# Designing a minibinder for a YlbF family regulator

The site on this YlbF family regulator from Bacillota poses a problem of mixed chemistry. Its helices present hydrophobic side chains among charged and polar ones, so a binder must cover the greasy surface without stranding a charge or a hydrogen-bonding group. All structures and outcomes here are model predictions, and experiments could show different effects on binding.

Target sequence: MSVSVYSKAKELAAELSKSKELNNVREAEARMLQDLEARSIIDSFQKKQQAMHMLQSQGQILTEGQKKEVEELEKQMVENPLIFDFFQAQQDFERVLERINRIIGESIGPGPQCNCESECGEGSCGCNGCQ

Starting minibinder, 84 residues: MFRFALARLFFRRNGISDEDYIIFELLTEGLRGIYRDADDDDDDDDDVEALIRAFLSLLSEFLSSNMDDDDDVPFLFYLALSSQ

Modelled complex:
Amino acid sequence: MSVSVYSKAKELAAELSKSKELNNVREAEARMLQDLEARSIIDSFQKKQQAMHMLQSQGQILTEGQKKEVEELEKQMVENPLIFDFFQAQQDFERVLERINRIIGESIGPGPQCNCESECGEGSCGCNGCQ
Amino acid sequence: MFRFALARLFFRRNGISDEDYIIFELLTEGLRGIYRDADDDDDDDDDVEALIRAFLSLLSEFLSSNMDDDDDVPFLFYLALSSQ
């Protein structure tokens, strides 16, 4: 059971894969990729990002011209409604993931060092387990 | 913001399941949370550094298990770290 943390992670991913938020991503993605203009803009951006990663991994600094080309592609993506809808759906899904990470982070925190938070009501605090 | 779209599209093009994509994104969100908390304190970083190492180890193991080609692992780390 405790050996199954990875198995539980896979179960969580399966539920997230069925979520409304990821389905919205899939639908927006399909509409975007079927449109020739949107697909062309996205393909250009991906190609540019891969080229920039290659340069940065070699220790090179991007030129002002390269930065301006990326900014222009980003503007085209925001102005394209199909690409914008895809980014919005992706952002909504990321909010779900952030909430899940908060839940996990609360469980992983420093541990049960003190139980005052739930047992210290509005009256007096009787917390004796804290070190 | 656009880097999450790149990770999604990269995983789609490489035939990676949506479940594995989700696991990648959960690990990435975990790392971002840890780095956000670590910016405030350089003197008392032993616990934070151990947590970062644990998450990086999990991400590395995940990518190695799901990528037959180790050449893709550095690019996926790049996407994870640049996704803010």
């Amino acid at each position: 059971m405790s050996v199954s943390v990875y198995s539980k992670a896979k179960e969580l991913a399966a539920e997230l894969s069925k979520s409304k938020e990821l389905n919205n991503v899939r639908e927006a993605e399909a509409r975007m990729l079927q449109d020739l203009e949107a697909r062309s803009i996205i393909d250009s951006f991906q190609k540019k990002q891969q080229a920039m990663h290659m340069l940065q991994s070699q220790g090179q600094i991007l030129t002002e011209g390269q930065k301006k080309e990326v900014e222009e592609l980003e503007k085209q993506m925001v102005e394209n409604p199909l690409i914008f809808d895809f980014f919005q759906a992706q952002q909504d899904f990321e909010r779900v993931l952030e909430r899940i990470n908060r839940i996990i982070g609360e469980s992983i925190g420093p541990g049960p060092q003190c139980n005052c938070e739930s047992e210290c009501g509005e009256g007096s605090c009787g917390c004796n387990g804290c070190q | 913001m656009f880097r999450f779209a790149l990770a999604r599209l990269f995983f789609r093009r490489n035939g990676i399941s949506d479940e594995d994509y989700i696991i990648f994104e959960l690990l990435t969100e975990g790392l971002r949370g840890i780095y956000r908390d670590a910016d405030d304190d350089d003197d008392d970083d032993d616990d934070v550094e151990a947590l970062i190492r644990a998450f990086l180890s999990l991400l590395s193991e995940f990518l190695s298990s799901n990528m037959d080609d180790d050449d893709d692992v550095p690019f996926l780390f790049y996407l994870a770290l640049s996704s803010q």

Each candidate makes replacements in the binder and is compared with the working design, the best one so far.

## 1. F2M, A5I, L26Y

The predicted verdict on F2M, A5I and L26Y is reduced binding. In the working design, binder F2 lies against target F45, E74, M77, V78 and F87, binder A5 against target F86 and F87, and binder L26 against target L97. Isoleucine and tyrosine may crowd these spots, but the candidate has no reliable pose to confirm it.

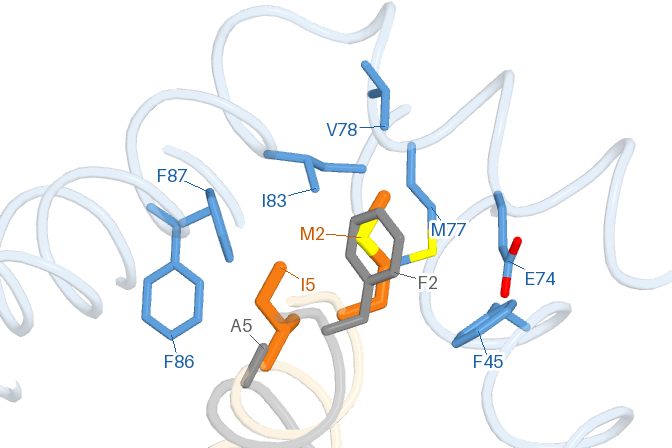
F2M and A5I near target F45, M77, F86 and F87, with old side chains gray, new ones orange and target residues blue. These views use one predicted model apiece and draw its polar contacts as dashes; the text counts only contacts that most of the models share.

## 2. F4I, R12M, D18A, L26V

With F4I, R12M, D18A and L26V, the candidate is predicted to be a far weaker binder. Methionine and alanine cannot keep the salt bridges from binder R12 to target E29 and from binder D18 to target R26. That is a plausible cost, though two hydrophobic contacts also change and the new pose is uncertain.

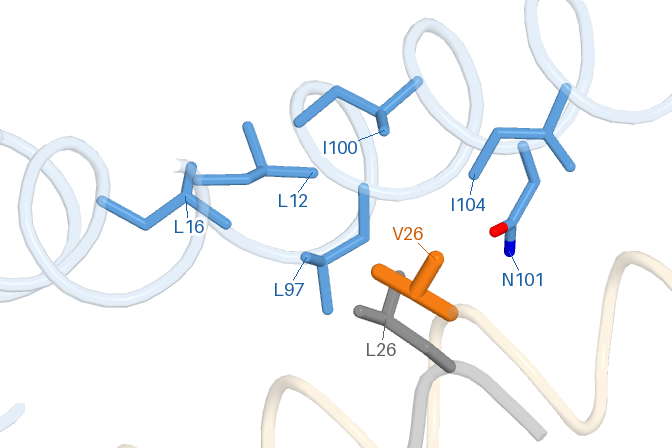
L26V beside target L16, L97, I100 and N101.

## 3. F2R, Y21N, L26V, E29W

For predicted binding, F2R, Y21N, L26V and E29W are very harmful. They put a charge at a largely hydrophobic contact, shorten binder Y21, which hydrogen-bonds to target Q90, trim the leucine on target L97 and add a bulky ring near target E98. Without a trustworthy pose, their effects cannot be separated.

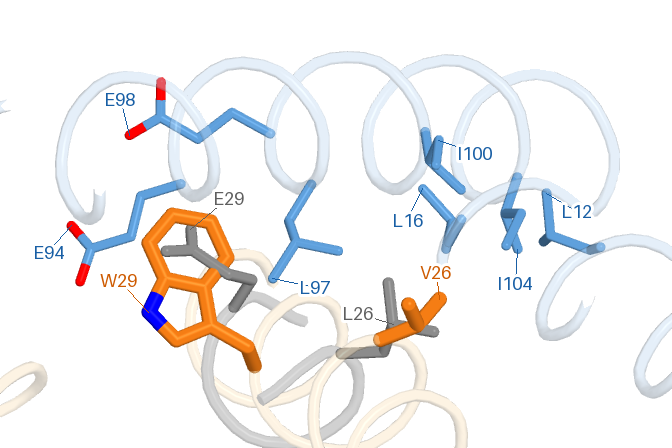
L26V and E29W near target E94, L97 and E98.

## 4. F2N, D18V, G30N

The candidate carrying F2N, D18V and G30N is expected to associate far less readily than the working design. Asparagine is a small, polar substitute for the ring at binder position 2, and valine cannot pair with target R26. Either could matter, but no dependable complex emerges.

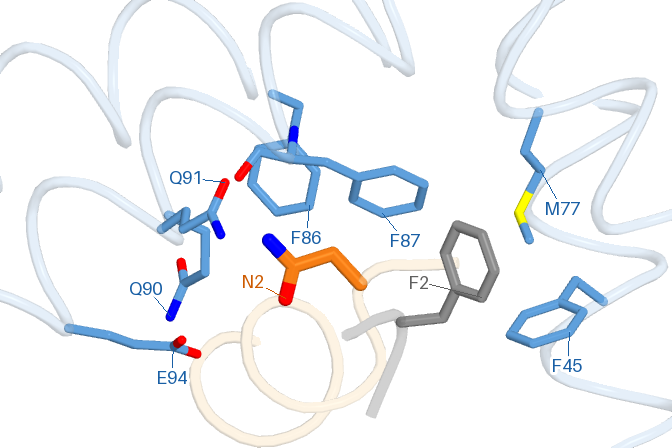
F2N near target F45, M77 and F87, with the variant laid onto the earlier design's pose.

## 5. P74S

With P74S, the modelled interaction is reinforced. The proline on binder helix 4 only grazes target H53, whereas serine hydrogen-bonds to it through both backbone and side chain. Proline has neither a backbone NH nor a hydroxyl, which probably explains the gain, even though binder E19 loses contact with target A14. P74S enters the working design.

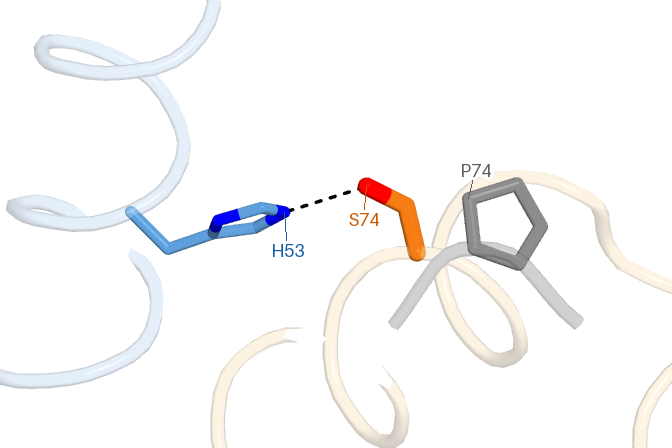
P74S beside target H53.

## 6. L6S, R13T, D18Q

The computed verdict on L6S, R13T and D18Q is sharply reduced binding. Binder L6 normally rests on target F45, Q46 and Q49, while binder R13 and D18 form salt bridges with target D43 and R26. Giving up a hydrophobic contact and both charges may be too much, although the candidate's pose is unresolved.

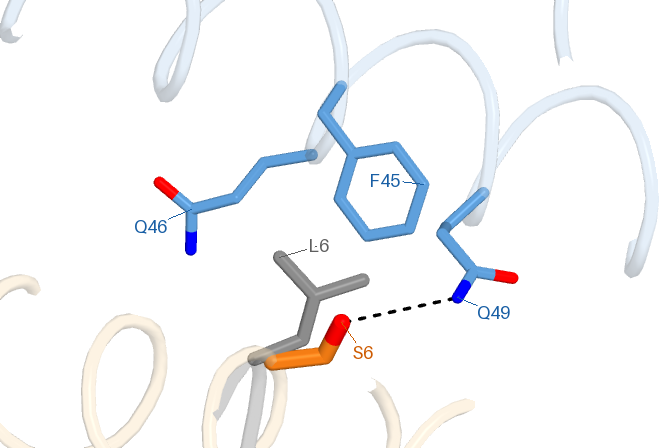
L6S near target F45, Q46 and Q49.

## 7. F2R, F75Y, L81T

With F2R, F75Y and L81T, the candidate is predicted to be about as effective a binder as the working design. Of the phenylalanine's partners, binder R2 keeps only target F87. Binder Y75 adds a hydrogen bond to target Q49, and binder position 81 makes no lasting contact either way. Gains may offset losses, so the replacements are not necessarily neutral individually. None is kept.

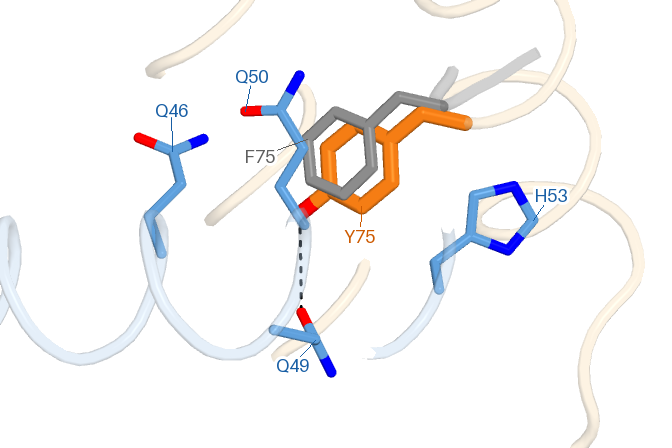
F75Y among target Q46, Q49, Q50 and H53.

## 8. E19L

For predicted binding, E19L is harmful. The glutamate on binder helix 2 rests against target A13, which leucine scarcely reaches, and binder R8 loses contact with target V25. A polar side chain may suit this spot better, though such small contact changes explain the drop only in part.

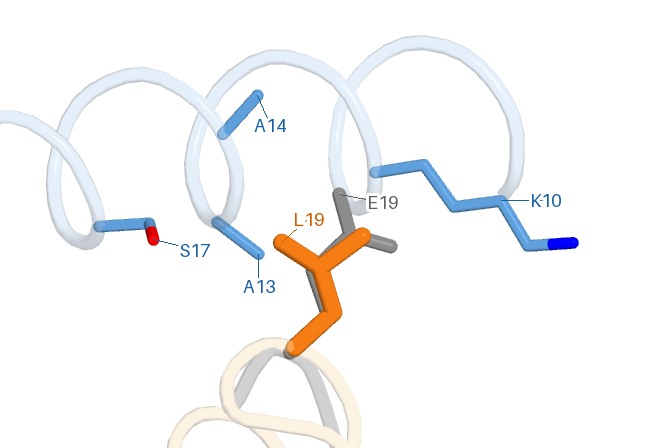
E19L near target K10, A13, A14 and S17.

## 9. E29Q, G33H, F75Y

The E29Q, G33H and F75Y candidate is expected to associate about as readily as the working design. Binder E29 sits near the like charges of target E94 and E98. Glutamine removes that charge, lies against target L97 and hydrogen-bonds to target N101 and the E98 backbone. Binder H33 finds no steady partner, and binder Y75 loses the contact with target Q49. The seemingly better chemistry brings no net gain, and the working design stands.

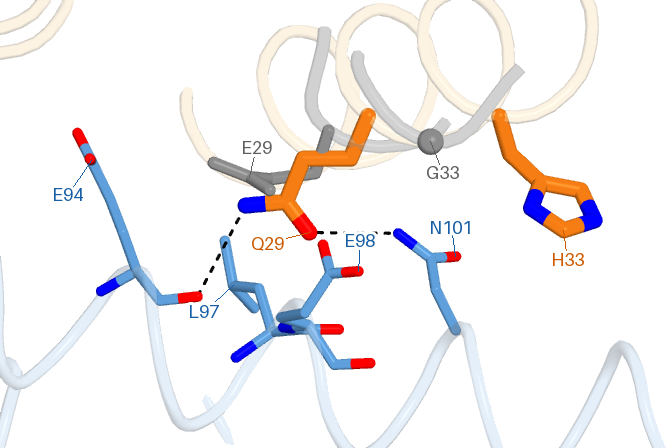
E29Q and G33H near target E94, L97, E98 and N101.

## 10. F75Y

With F75Y alone, the modelled interaction is essentially undisturbed. The ring still lies on target Q50 and H53 but loses Q49, and its hydroxyl makes no hydrogen bond to the target. Either aromatic residue appears adequate, and phenylalanine stays.

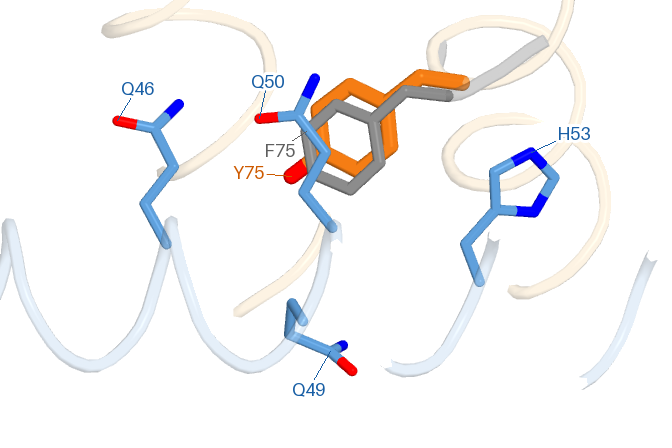
F75Y beside target Q46, Q49, Q50 and H53.

## 11. L9R, F10Y, R12I, F75M

The predicted verdict on L9R, F10Y, R12I and F75M is roughly unchanged binding. Binder position 9 trades packing on target E29, M32, I42 and F86 for a salt bridge with target D43 and a hydrogen bond to Q46. Binder I12 largely withdraws from target E29, binder Y10 remains marginal, and binder M75 keeps the ring's partners. New polar contacts may balance lost packing. The set is not adopted.

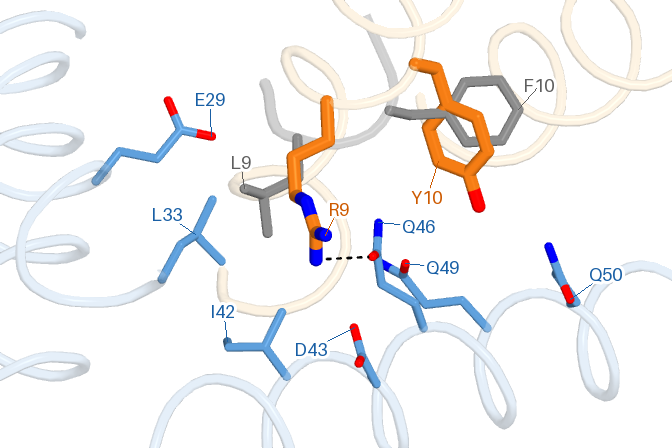
L9R and F10Y near target E29, I42, D43 and Q46.

## 12. R8L, Y21R, R36Y, S74E

With R8L, Y21R, R36Y and S74E, the candidate is predicted to be a much weaker binder. The set removes the salt bridges from binder R8 to target E29 and from binder R36 to target E98. It also replaces the hydroxyls that bond to target Q90 and H53. No credible pose shows which loss matters most.

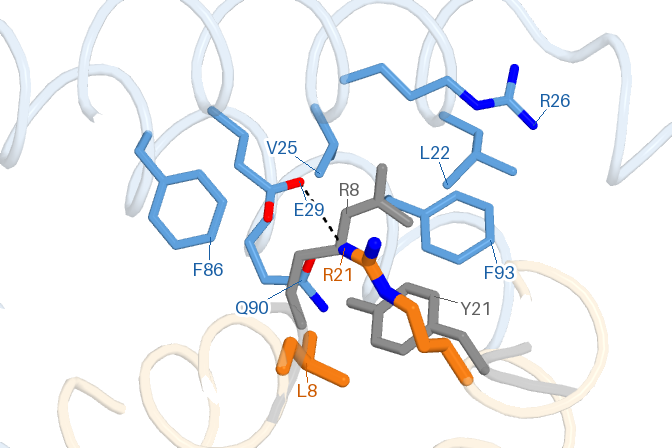
R8L and Y21R near target V25, R26, E29, F86 and Q90.

## 13. F4Q, L9V, E29Q

For predicted binding, F4Q, L9V and E29Q are beneficial. Binder Q4 only brushes target Q90 and E94, where phenylalanine packed. Binder V9 keeps just target F86, and binder Q29 removes a negative charge near target E94 and E98. Binder R3 and Y78 gain contacts with target Q49. Reduced repulsion may help, but E29Q brings no net gain in candidate 9, so the credit stays with the set. All three are carried forward.

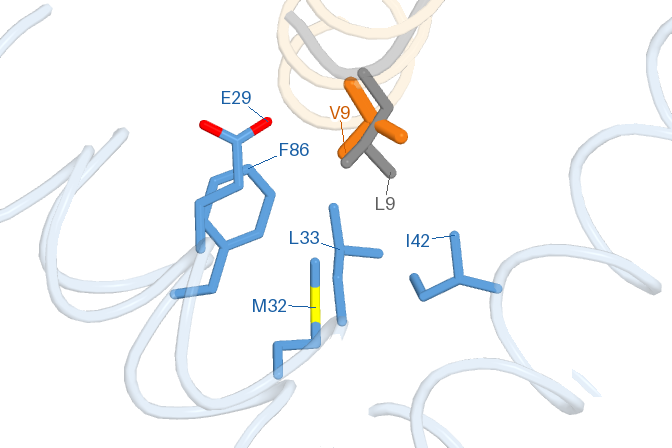
L9V near target E29, M32, I42 and F86.

## 14. R3A, E25A, G33H, F75Y

The candidate with R3A, E25A, G33H and F75Y is expected to associate more readily than the working design. Binder A25 removes another negative charge near target E94, at the cost of packing on L97. Binder R3 and Y78 lose their hydrogen bonds to target Q49, while binder Y75 bonds to both Q46 and Q49. Binder H33 has no stable contact. Since F75Y alone changes little, charge relief or the combination may be responsible. All four join the working design.

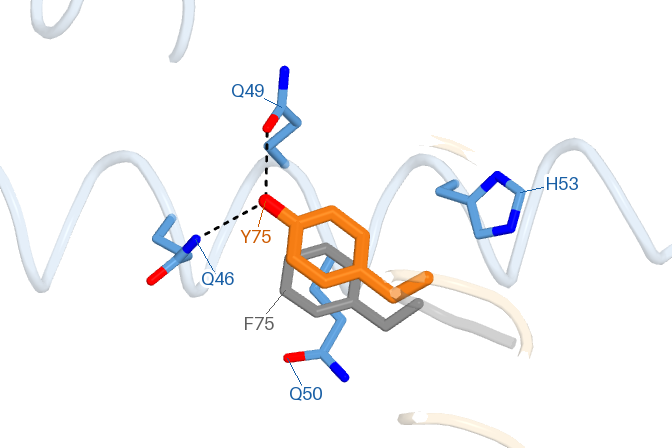
F75Y near target Q46, Q49, Q50 and H53.

## 15. R8F, I34L, A38L

With R8F, I34L and A38L, the modelled interaction is strengthened. Binder R8 pairs with target E29 but also sits near the positive target R26. Phenylalanine keeps its packing on target V25, E29 and F86 and reaches L22, while binder R12 takes over the salt bridge and the proximity to R26. The ring probably suits this hydrophobic patch, though the new leucines, which make no steady target contact, could help through the binder's fold. All three are kept.

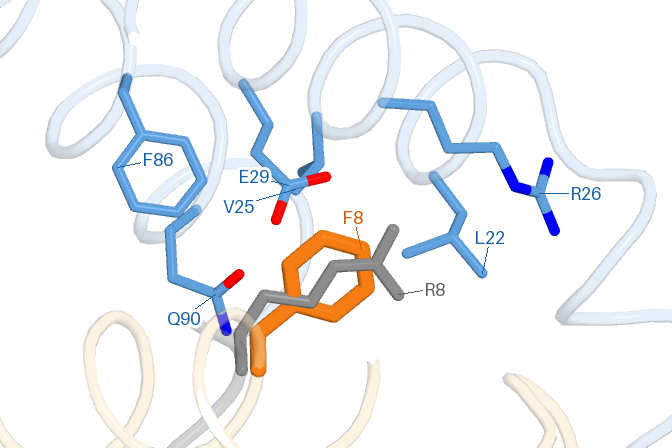
R8F among target L22, V25, R26, E29 and F86.

## 16. F2R, G30N, Y78A

The computed verdict on F2R, G30N and Y78A is reduced binding. Binder R2 gains a salt bridge with target E74 but loses M77 and V78. Binder A78 keeps target H53 and loses Q49, while binder N30, like the glycine, only skims target N101. Lost packing is the likely cost, but F2R is tolerated in candidate 7 and cannot be blamed alone. The working design stands.

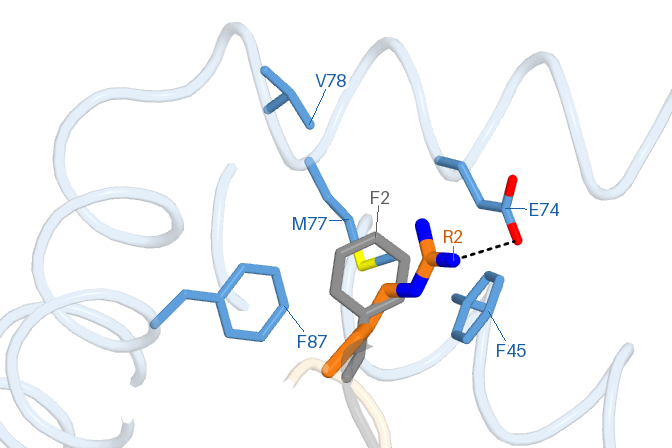
F2R near target F45, E74, M77, V78 and F87.

## What the target wants

The best design overall is candidate 15, predicted to bind far better than the start and with a confidently modelled interface.

Final sequence: MFAQALAFVFFRRNGISDEDYIIFALLTQGLRHLYRDLDDDDDDDDDVEALIRAFLSLLSEFLSSNMDDDDDVSYLFYLALSSQ

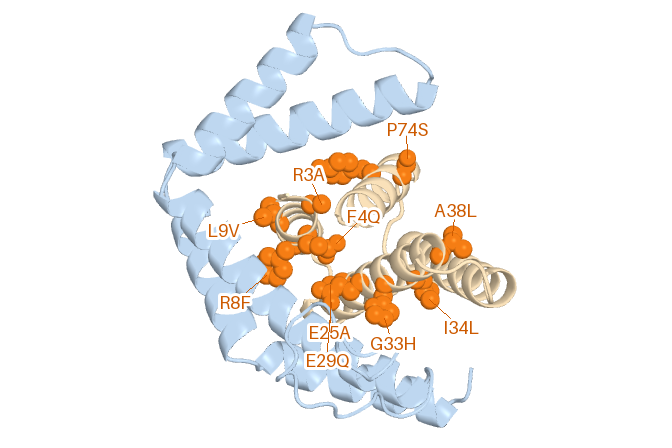
The whole final complex, with the target pale blue, the binder pale orange and side chains that differ from the start as orange spheres.

The predictions favor a hydrophobic face on binder helix 1. F2 covers target M77, V78 and F87, a small A5 meets target F86 and F87, L6 covers target I42 and F45, and F8 reaches target L22, V25 and F86. Binder position 9 is more permissive. On helix 2, binder I22 and L26 supply aliphatic packing against target L16, F93 and L97.

Around this core, the favored design pairs binder R12, R13 and D18 with target E29, D43 and R26, respectively, and binder Y21 with target Q90. It has neutral residues at binder positions 25 and 29, facing the acidic target E94 and E98. On helix 4, it uses binder S74 to hydrogen-bond with target H53, and aromatic rings at binder positions 75 and 78 against the neighboring glutamines.

The predictions argue against proline at binder position 74 and leucine at 19, the clearest warnings because each comes from a single replacement. They also discourage removing several salt bridges or core contacts at once. Every candidate that replaces binder D18 or L26 fares worse, though always alongside other changes.